# Editing an antibody against a gas vesicle protein

The target is a gas vesicle protein from Streptomycetaceae, or possibly one domain of it: MHDPASPTPNSSEPTSTVSYGVAFETVGRVIAWYSREILAERRSPAPDTARMEQLIAEHRECMQDQARLEEAGGEEMAQLNARYAARLEELGSPGA

The starting antibody Fv, numbered sequentially along each chain, is: VH: QVQLVQSGAEVKKPGSSVKVSCKASGGYLSYFAISWVRQAPGQGLEWMGGIFVRSGTANYAQKFQGRVTITADESTSTAYMELSSLRSEDTAVYYCARVTTYGNFPTYFDVWGQGTMVTVSS VL: QSVLTQPPSVSGAPGQRVTISCTGGNSNTGALTFVHWYQQLPGAAPKLLIYGDGTRASGVPDRFSGSQSGTSASLAITGLQADDEADYYCQSIDSSSSLLFFGGGTQLTVL

The two are predicted to dock like this:
Amino acid sequence: MHDPASPTPNSSEPTSTVSYGVAFETVGRVIAWYSREILAERRSPAPDTARMEQLIAEHRECMQDQARLEEAGGEEMAQLNARYAARLEELGSPGA
Amino acid sequence: QVQLVQSGAEVKKPGSSVKVSCKASGGYLSYFAISWVRQAPGQGLEWMGGIFVRSGTANYAQKFQGRVTITADESTSTAYMELSSLRSEDTAVYYCARVTTYGNFPTYFDVWGQGTMVTVSS
Amino acid sequence: QSVLTQPPSVSGAPGQRVTISCTGGNSNTGALTFVHWYQQLPGAAPKLLIYGDGTRASGVPDRFSGSQSGTSASLAITGLQADDEADYYCQSIDSSSSLLFFGGGTQLTVL
């Protein structure tokens, strides 16, 4: 009776126990990527105005999403974390 | 709605120390930094230092290095700033502020305490 | 030393537009030099106004706007109101050292 140890998930994803801190940091890594790209574009000798405007718009959205986490319920928090984790992989940042 | 509530005003003699508290309520603290910013009468804002609450890592402005100690107690959601070897020039309002971070870098002050007046006089 | 320079004062009439500049900024890494803005009403603590690349804090009306390029940032206030009379500070960070620093502040007078 002292060993219903947590069964090892064999084919299922781990339970999505997404804490505020995990989601906050996941979104924060995407914000950091946009921050670096915007600053690099600003310092370019020939800035691409259209690219910079797109980066700024997406950066703003990410910062607003991070701020929203403080009032988010568990489901919204998990959805934001999953979306931003996927975004991070798209940006090529996970290997850093 | 997060609020930062600071301890009350203090009157100190030169050479002594002061410790000001900053308690957070209604929000998260653990994944943020807490900074201390002072403002002498009629003067601008001056950043003193800050602490990442979860890691306990503190950073100090060079001007205050060696005289200021910033700590945090995550379990009570409270940060502290202690300034030693007080001089009359340390007379100021001392603010705490919550700092939004991304990655390991603080960014901006999203919530401010009400301020604590510290007067240093003989 | 201050790395952000603001004019000491600006003024405008009700309904007009004013701008407050913030110039300088320093980053030894060349990253994360965004400029943020705070309003300090007389006798009050500062409050966040604009952050990041011009994002308004919650509750800040759209007549407040921020813009930034290189080492220069600007806060614009349109439709000026008496209640806008305050001190305004810009702030940035040195990402290599996690040091935060403020501009000297700008006193806005509404005539």

All structures and binding outcomes here come from a predictive model, and none has been measured.

## The heavy chain near target Tyr20 and Glu70

What does H:Tyr28Met do? H:Tyr28, in CDR-H1, rests against target Tyr20 and Glu70 and makes a backbone hydrogen bond with Glu70. (H: and L: mark the antibody's heavy and light chains, and residues without a prefix are the target's.)

The edit is predicted to be neutral, so the starting design remains the running best. Methionine keeps Tyr20 but lets go of Glu70, and H:Tyr102 loses Ala32. These lost contacts apparently contribute little.

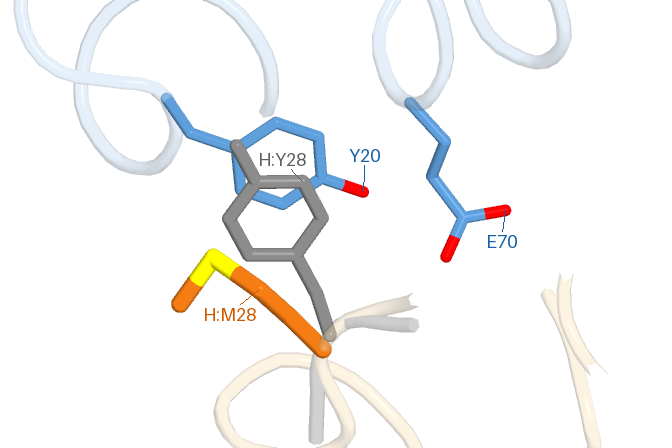
H:Tyr28Met beside target Tyr20 and Glu70, with the old side chain gray, the new one orange and target residues blue. In every panel, a dashed line is a polar contact in that particular model; the text follows the consensus of the predictions, so the two can differ.

How does H:Arg98Leu fare, given that this CDR-H3 arginine forms a salt bridge with Glu70?

The variant is far less likely to bind, by the model, and is dropped. No reliable pose emerges. Leucine has no positive charge to offer the glutamate, which suggests that the bridge helps anchor the antibody.

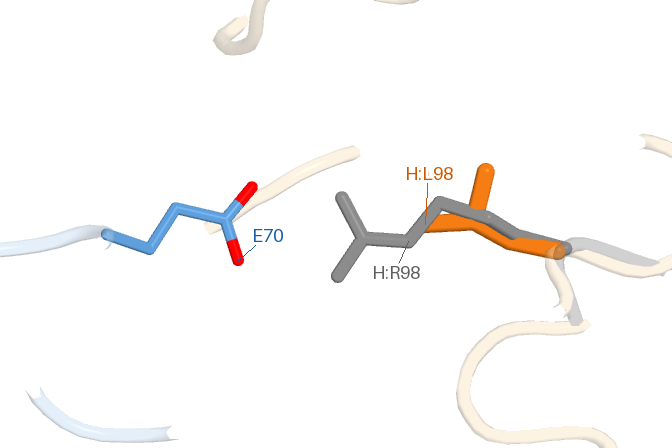
H:Arg98Leu, overlaid on the earlier design's pose, with target Glu70.

What if H:Tyr28Asn puts a small polar group in place of the ring lying on Tyr20 and Glu70?

Computed binding stays about level, and the edit is not kept. Asparagine touches only Tyr20. The antibody shifts, bringing H:Pro106 onto Met63 and taking H:Tyr102 off Ile31 and Ala32. Position H:28 seems not to need an aromatic ring.

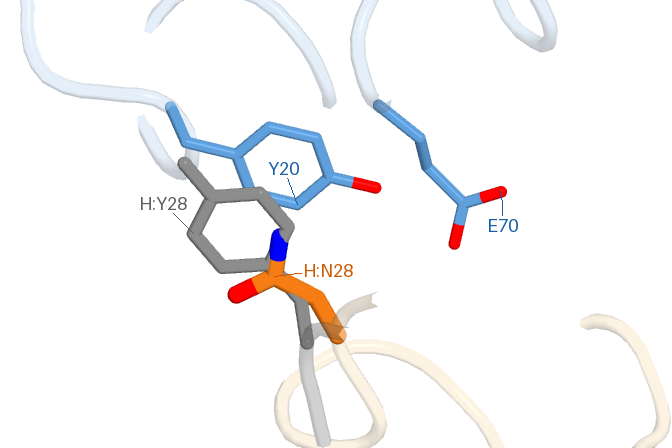
H:Tyr28Asn with target Tyr20 and Glu70.

## CDR-H3 and the surrounding loops

What follows from H:Tyr102Asp, which replaces a CDR-H3 ring that sits against Gly28, Ile31 and Ala32?

This step is predicted to be beneficial and becomes the running best. Aspartate only grazes those residues and Gln66, while the pose moves and L:Gln68 gains a hydrogen bond to Arg42. Less packing does not itself explain a gain, but a shorter side chain may let the rest of the antibody settle more favorably.

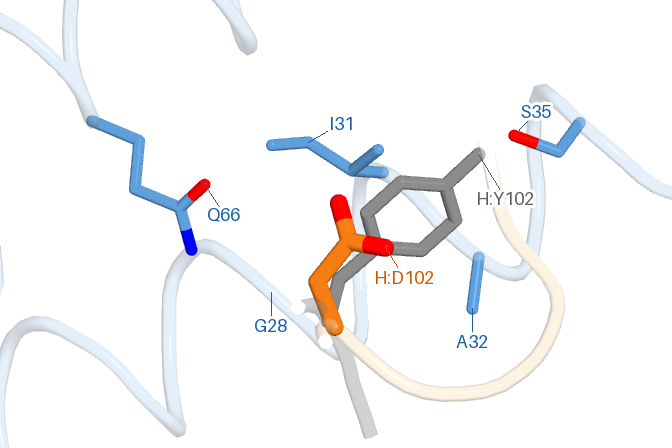
H:Tyr102Asp with target Gly28, Ile31, Ala32, Ser35 and Gln66.

What is the effect of H:Phe32Tyr + L:Thr55Ser? In the running best, H:Phe32 of CDR-H1 leans on Phe24, while L:Thr55 of CDR-L2 hydrogen-bonds to Arg60 and lies against both Arg60 and Gln64.

Computed binding goes down sharply, and neither edit stays. The tyrosine keeps Phe24 and adds a hydrogen bond to Tyr20, whereas the serine still touches Arg60 but loses its hydrogen bond and Gln64. The hydrogen bonds from H:Tyr28 to Glu70 and from L:Gln68 to Arg42 also disappear. A looser hold on Arg60 could be responsible, but the two edits cannot be judged separately.

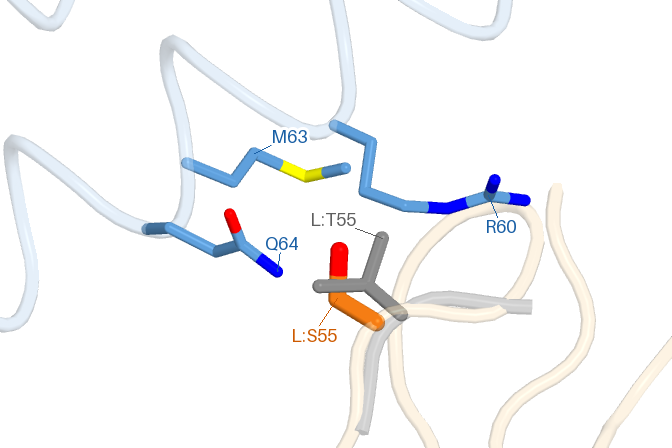
L:Thr55Ser with target Arg60, Met63 and Gln64.

How does the model respond to H:Pro106Ser, at a CDR-H3 proline that now nestles against His59 and Met63?

The edit is expected to hurt and is set aside. Serine makes no lasting contact with the target. L:Asp53 picks up Ile56 and a backbone hydrogen bond with Arg60, while L:Gln68 trades its hydrogen bond to Arg42 for simple packing. A small polar side chain probably suits the spot beside Met63 poorly, and the loop may also miss proline's stiffness.

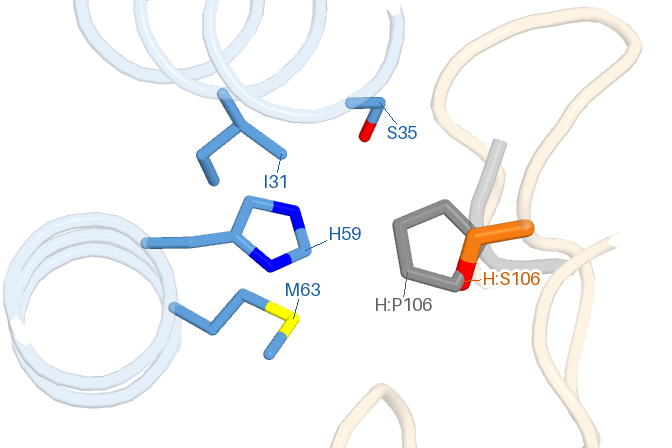
H:Pro106Ser with target Ile31, Ser35, His59 and Met63.

## The light chain loops and their neighbor H:106

What happens with L:Phe34Leu, where the CDR-L1 phenylalanine spans Ser35, Ile38, Leu39 and His59?

The model finds binding much less likely, so the phenylalanine stays. It cannot place this variant on the target with any certainty. Leucine is also hydrophobic, but it probably lacks the reach and flat face needed to cover this patch.

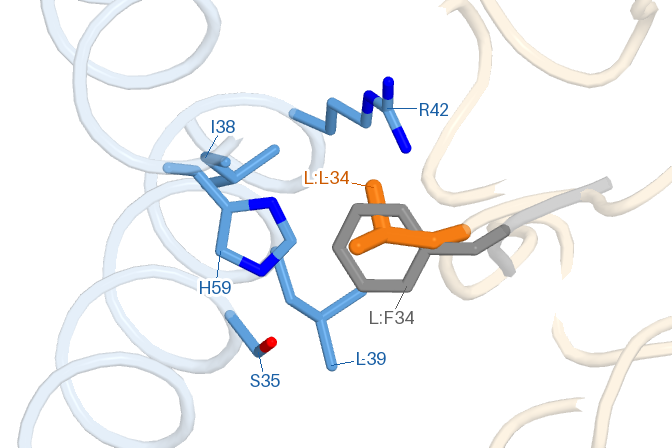
L:Phe34Leu with target Ser35, Ile38, Leu39, Arg42 and His59.

And what of L:Thr55Asp, which puts an acid where threonine bonds to Arg60 and touches Gln64?

It is predicted to be strongly deleterious and is discarded. There is no dependable pose to inspect, so the cause is uncertain. An acid might seem a natural partner for Arg60, but a second negative charge so near L:Asp53 may unsettle the loop.

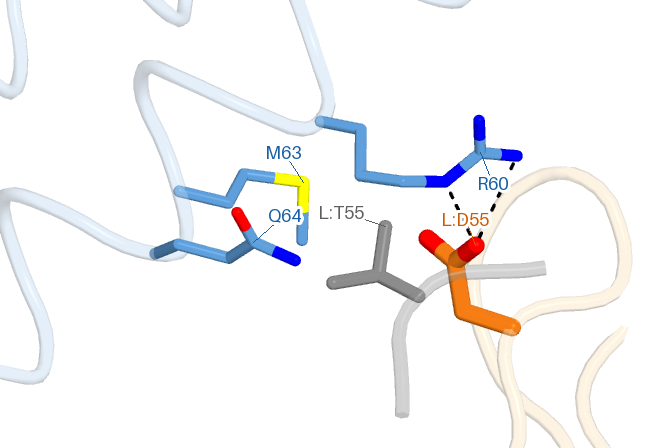
L:Thr55Asp with target Arg60, Met63 and Gln64.

Where does H:Pro106Val + L:Thr55Asn lead? The proline lies on His59 and Met63, and the threonine engages Arg60 and Gln64.

Computed binding goes up, and both edits join H:Tyr102Asp in the running best. Valine just brushes Ser35, His59 and Met63, while asparagine hydrogen-bonds to both Arg60 and Gln64. H:Asp102 gains Ala32 and H:Phe105 gains Arg36. Arg42 switches partners, forming a backbone hydrogen bond with L:Thr33 and losing its salt bridge to L:Asp53 and its hydrogen bond to L:Gln68. An uncharged amide plausibly suits Arg60 and Gln64, and valine keeps H:106 nonpolar, but neither edit can claim the gain alone.

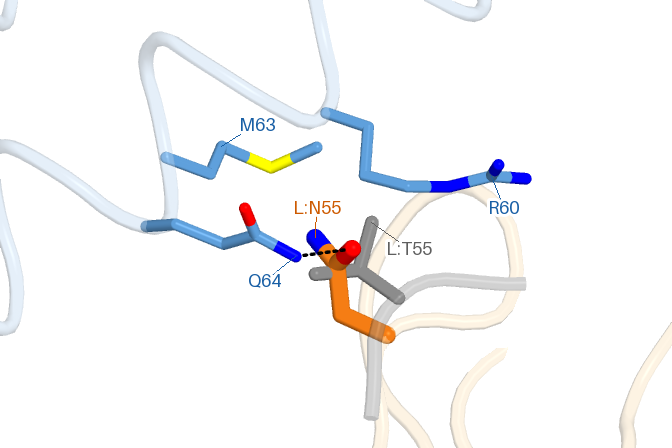
L:Thr55Asn with target Arg60, Met63 and Gln64.

## CDR-H1, CDR-L1 and the base of CDR-H3

What comes of H:Tyr28Phe + L:Phe34Leu? The tyrosine touches Tyr20 and Glu70, and the phenylalanine still covers Ser35, Ile38, Leu39 and His59.

The pair is expected to hurt badly and is not adopted. H:Phe28 retains only Tyr20, L:Leu34 retains only His59, and L:Asp53 comes away from His59. The leucine is the likelier cause, since it caused a large predicted loss alone, whereas the earlier edits at H:28 made little difference.

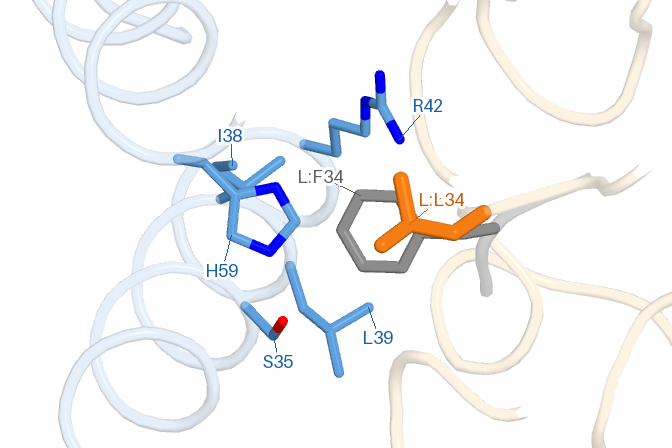
L:Phe34Leu with target Ser35, Ile38, Leu39, Arg42 and His59.

What does the model make of H:Arg98Ile, a branched hydrophobic residue in place of Glu70's salt-bridge partner?

Computed binding falls steeply, leaving the running best unchanged. Isoleucine finds no stable contact on the target. H:Tyr28 reaches Met77, but H:Phe32 slips off Phe24 and L:Asp53 no longer packs against His59. Losing the charge pair appears to loosen other parts of the interface too.

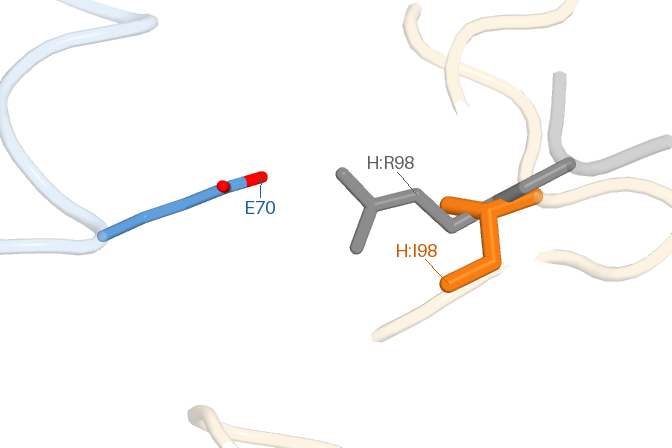
H:Arg98Ile with target Glu70.

How does the same residue do in CDR-H1, where H:Tyr28Ile replaces the ring against Tyr20 and Glu70?

This one is predicted to be neutral, and tyrosine is retained. Isoleucine holds Tyr20 and gives up Glu70, as methionine and asparagine did. Quite different side chains evidently serve here, perhaps because all of them reach Tyr20.

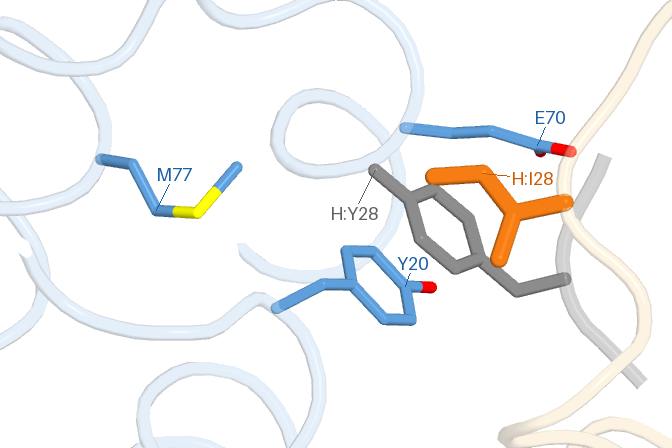
H:Tyr28Ile with target Tyr20, Glu70 and Met77.

## CDR-H3 and CDR-L2

What happens when H:Asp102Tyr restores the original residue? By now the aspartate sits against Ile31 and Ala32 and hydrogen-bonds to Ser35.

The reversal is predicted to be deleterious, so aspartate stays. Tyrosine spreads over Gly28, Ile31, Ala32, Met63 and Gln66, and hydrogen-bonds to Gln66. However, the Ser35 bond is gone, H:Phe32 leaves Tyr20, and L:Thr33 loses its backbone bond with Arg42. The bulky ring seems to win local contacts at the expense of the overall fit.

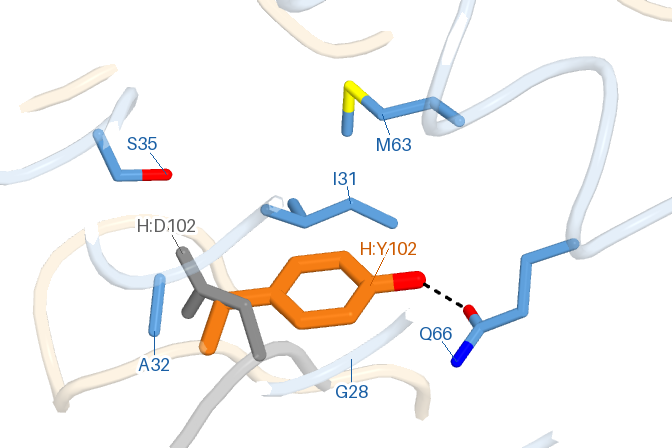
H:Asp102Tyr with target Gly28, Ile31, Ala32, Ser35, Met63 and Gln66.

What does a charge reversal, L:Asp53Arg, bring? This CDR-L2 aspartate lies against Ile56 and His59, with a hydrogen bond to His59 and a backbone hydrogen bond with Arg60.

By the model, the variant is far less likely to bind, and it is left behind. Its position on the target is unresolved. A long, positive side chain would probably be crowded here and repelled by Arg42 and Arg60.

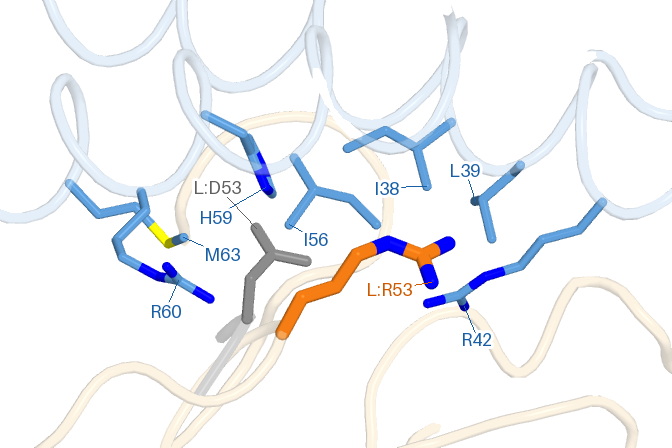
L:Asp53Arg, overlaid on the earlier design's pose, with target Ile38, Leu39, Arg42, Ile56, His59, Arg60 and Met63.

How about H:Arg98Thr, which puts a short polar residue where arginine pairs with Glu70?

Computed binding drops, and the arginine is kept. Threonine has no consistent contact with the target. L:Asp53 moves from His59 to a salt bridge with Arg42, which loses its bond to L:Thr33. As with leucine and isoleucine, the likely trouble is that the new residue can neither reach Glu70 nor match its charge.

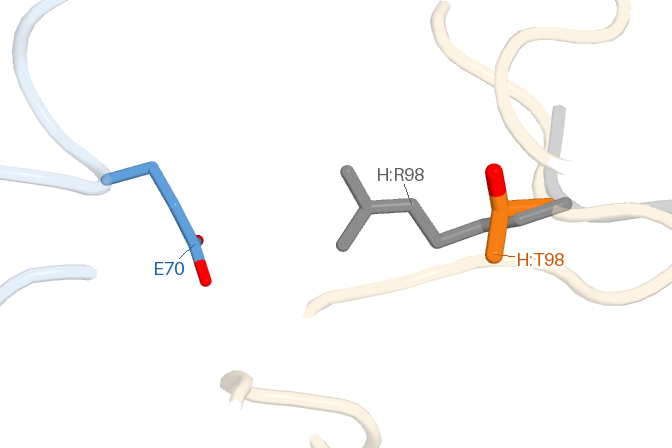
H:Arg98Thr with target Glu70.

What results from L:Gly54Ser, at a CDR-L2 glycine that has no regular contact with the target?

The edit is expected to help and enters the running best. Serine hydrogen-bonds to Arg60, while L:Asp53 leaves Ile56 and His59 to form a salt bridge with Arg42. The new bond is the more plausible source of the gain, since a similar move by L:Asp53 did not rescue H:Arg98Thr.

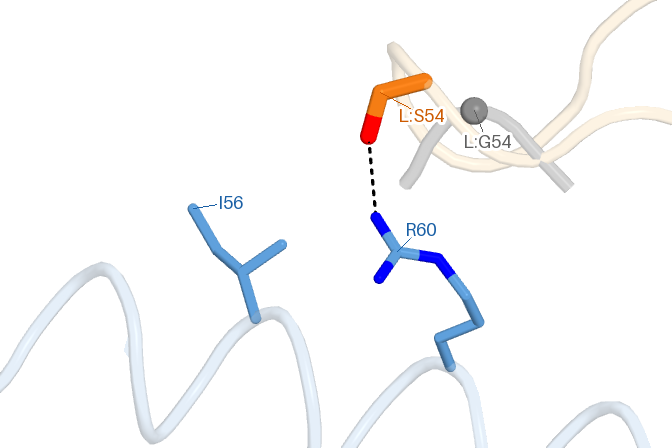
L:Gly54Ser with target Ile56 and Arg60.

## The interface as a whole

The best design overall carries H:Tyr102Asp + H:Pro106Val + L:Gly54Ser + L:Thr55Asn. It is far more likely to bind than the starting antibody, by the model, and its interface is predicted with confidence.

Its sequence is: VH: QVQLVQSGAEVKKPGSSVKVSCKASGGYLSYFAISWVRQAPGQGLEWMGGIFVRSGTANYAQKFQGRVTITADESTSTAYMELSSLRSEDTAVYYCARVTTDGNFVTYFDVWGQGTMVTVSS VL: QSVLTQPPSVSGAPGQRVTISCTGGNSNTGALTFVHWYQQLPGAAPKLLIYGDSNRASGVPDRFSGSQSGTSASLAITGLQADDEADYYCQSIDSSSSLLFFGGGTQLTVL

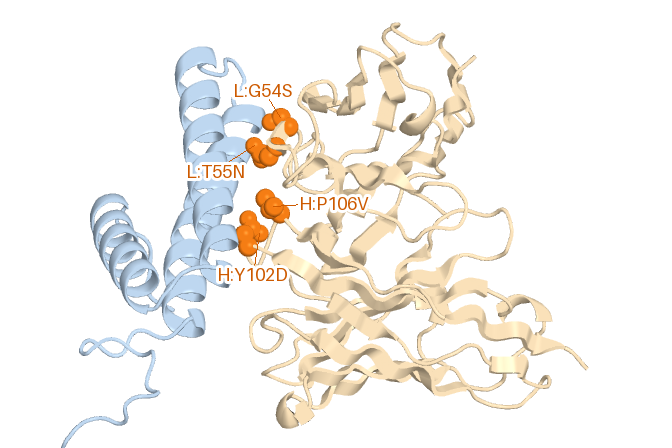
The whole final complex, with the target pale blue, the antibody pale orange and the side chains that differ from the start shown as orange spheres.

What does this target want from a binder? The predictions favor an arginine at H:98 to pair with Glu70, and a broad aromatic ring at L:34 to cover Ser35, Ile38, Leu39 and His59. Facing the target's arginines, they favor an acid at L:53 for Arg42 and uncharged hydrogen-bonding residues for Arg60, namely serine at L:54 and asparagine at L:55. At H:102, a short aspartate that can bond to Ser35 is preferred to a bulky tyrosine. A nonpolar residue appears to suit H:106, although valine was tried only alongside L:Thr55Asn.

Aromatic residues supply much of the remaining contact: H:Tyr31 on Tyr20 and Gly21, H:Phe32 on Tyr20 and Phe24, H:Phe105 on Ser35, Arg36 and Leu39, and L:Tyr51 on Met63. None of these was edited alone, so their individual importance is unknown. Position H:28 tolerates varied side chains.

The predictions argue against removing the charge at H:98, shrinking L:34 to leucine, or placing arginine at L:53, aspartate at L:55 or serine at H:106. They also disfavor H:Phe32Tyr + L:Thr55Ser as a pair.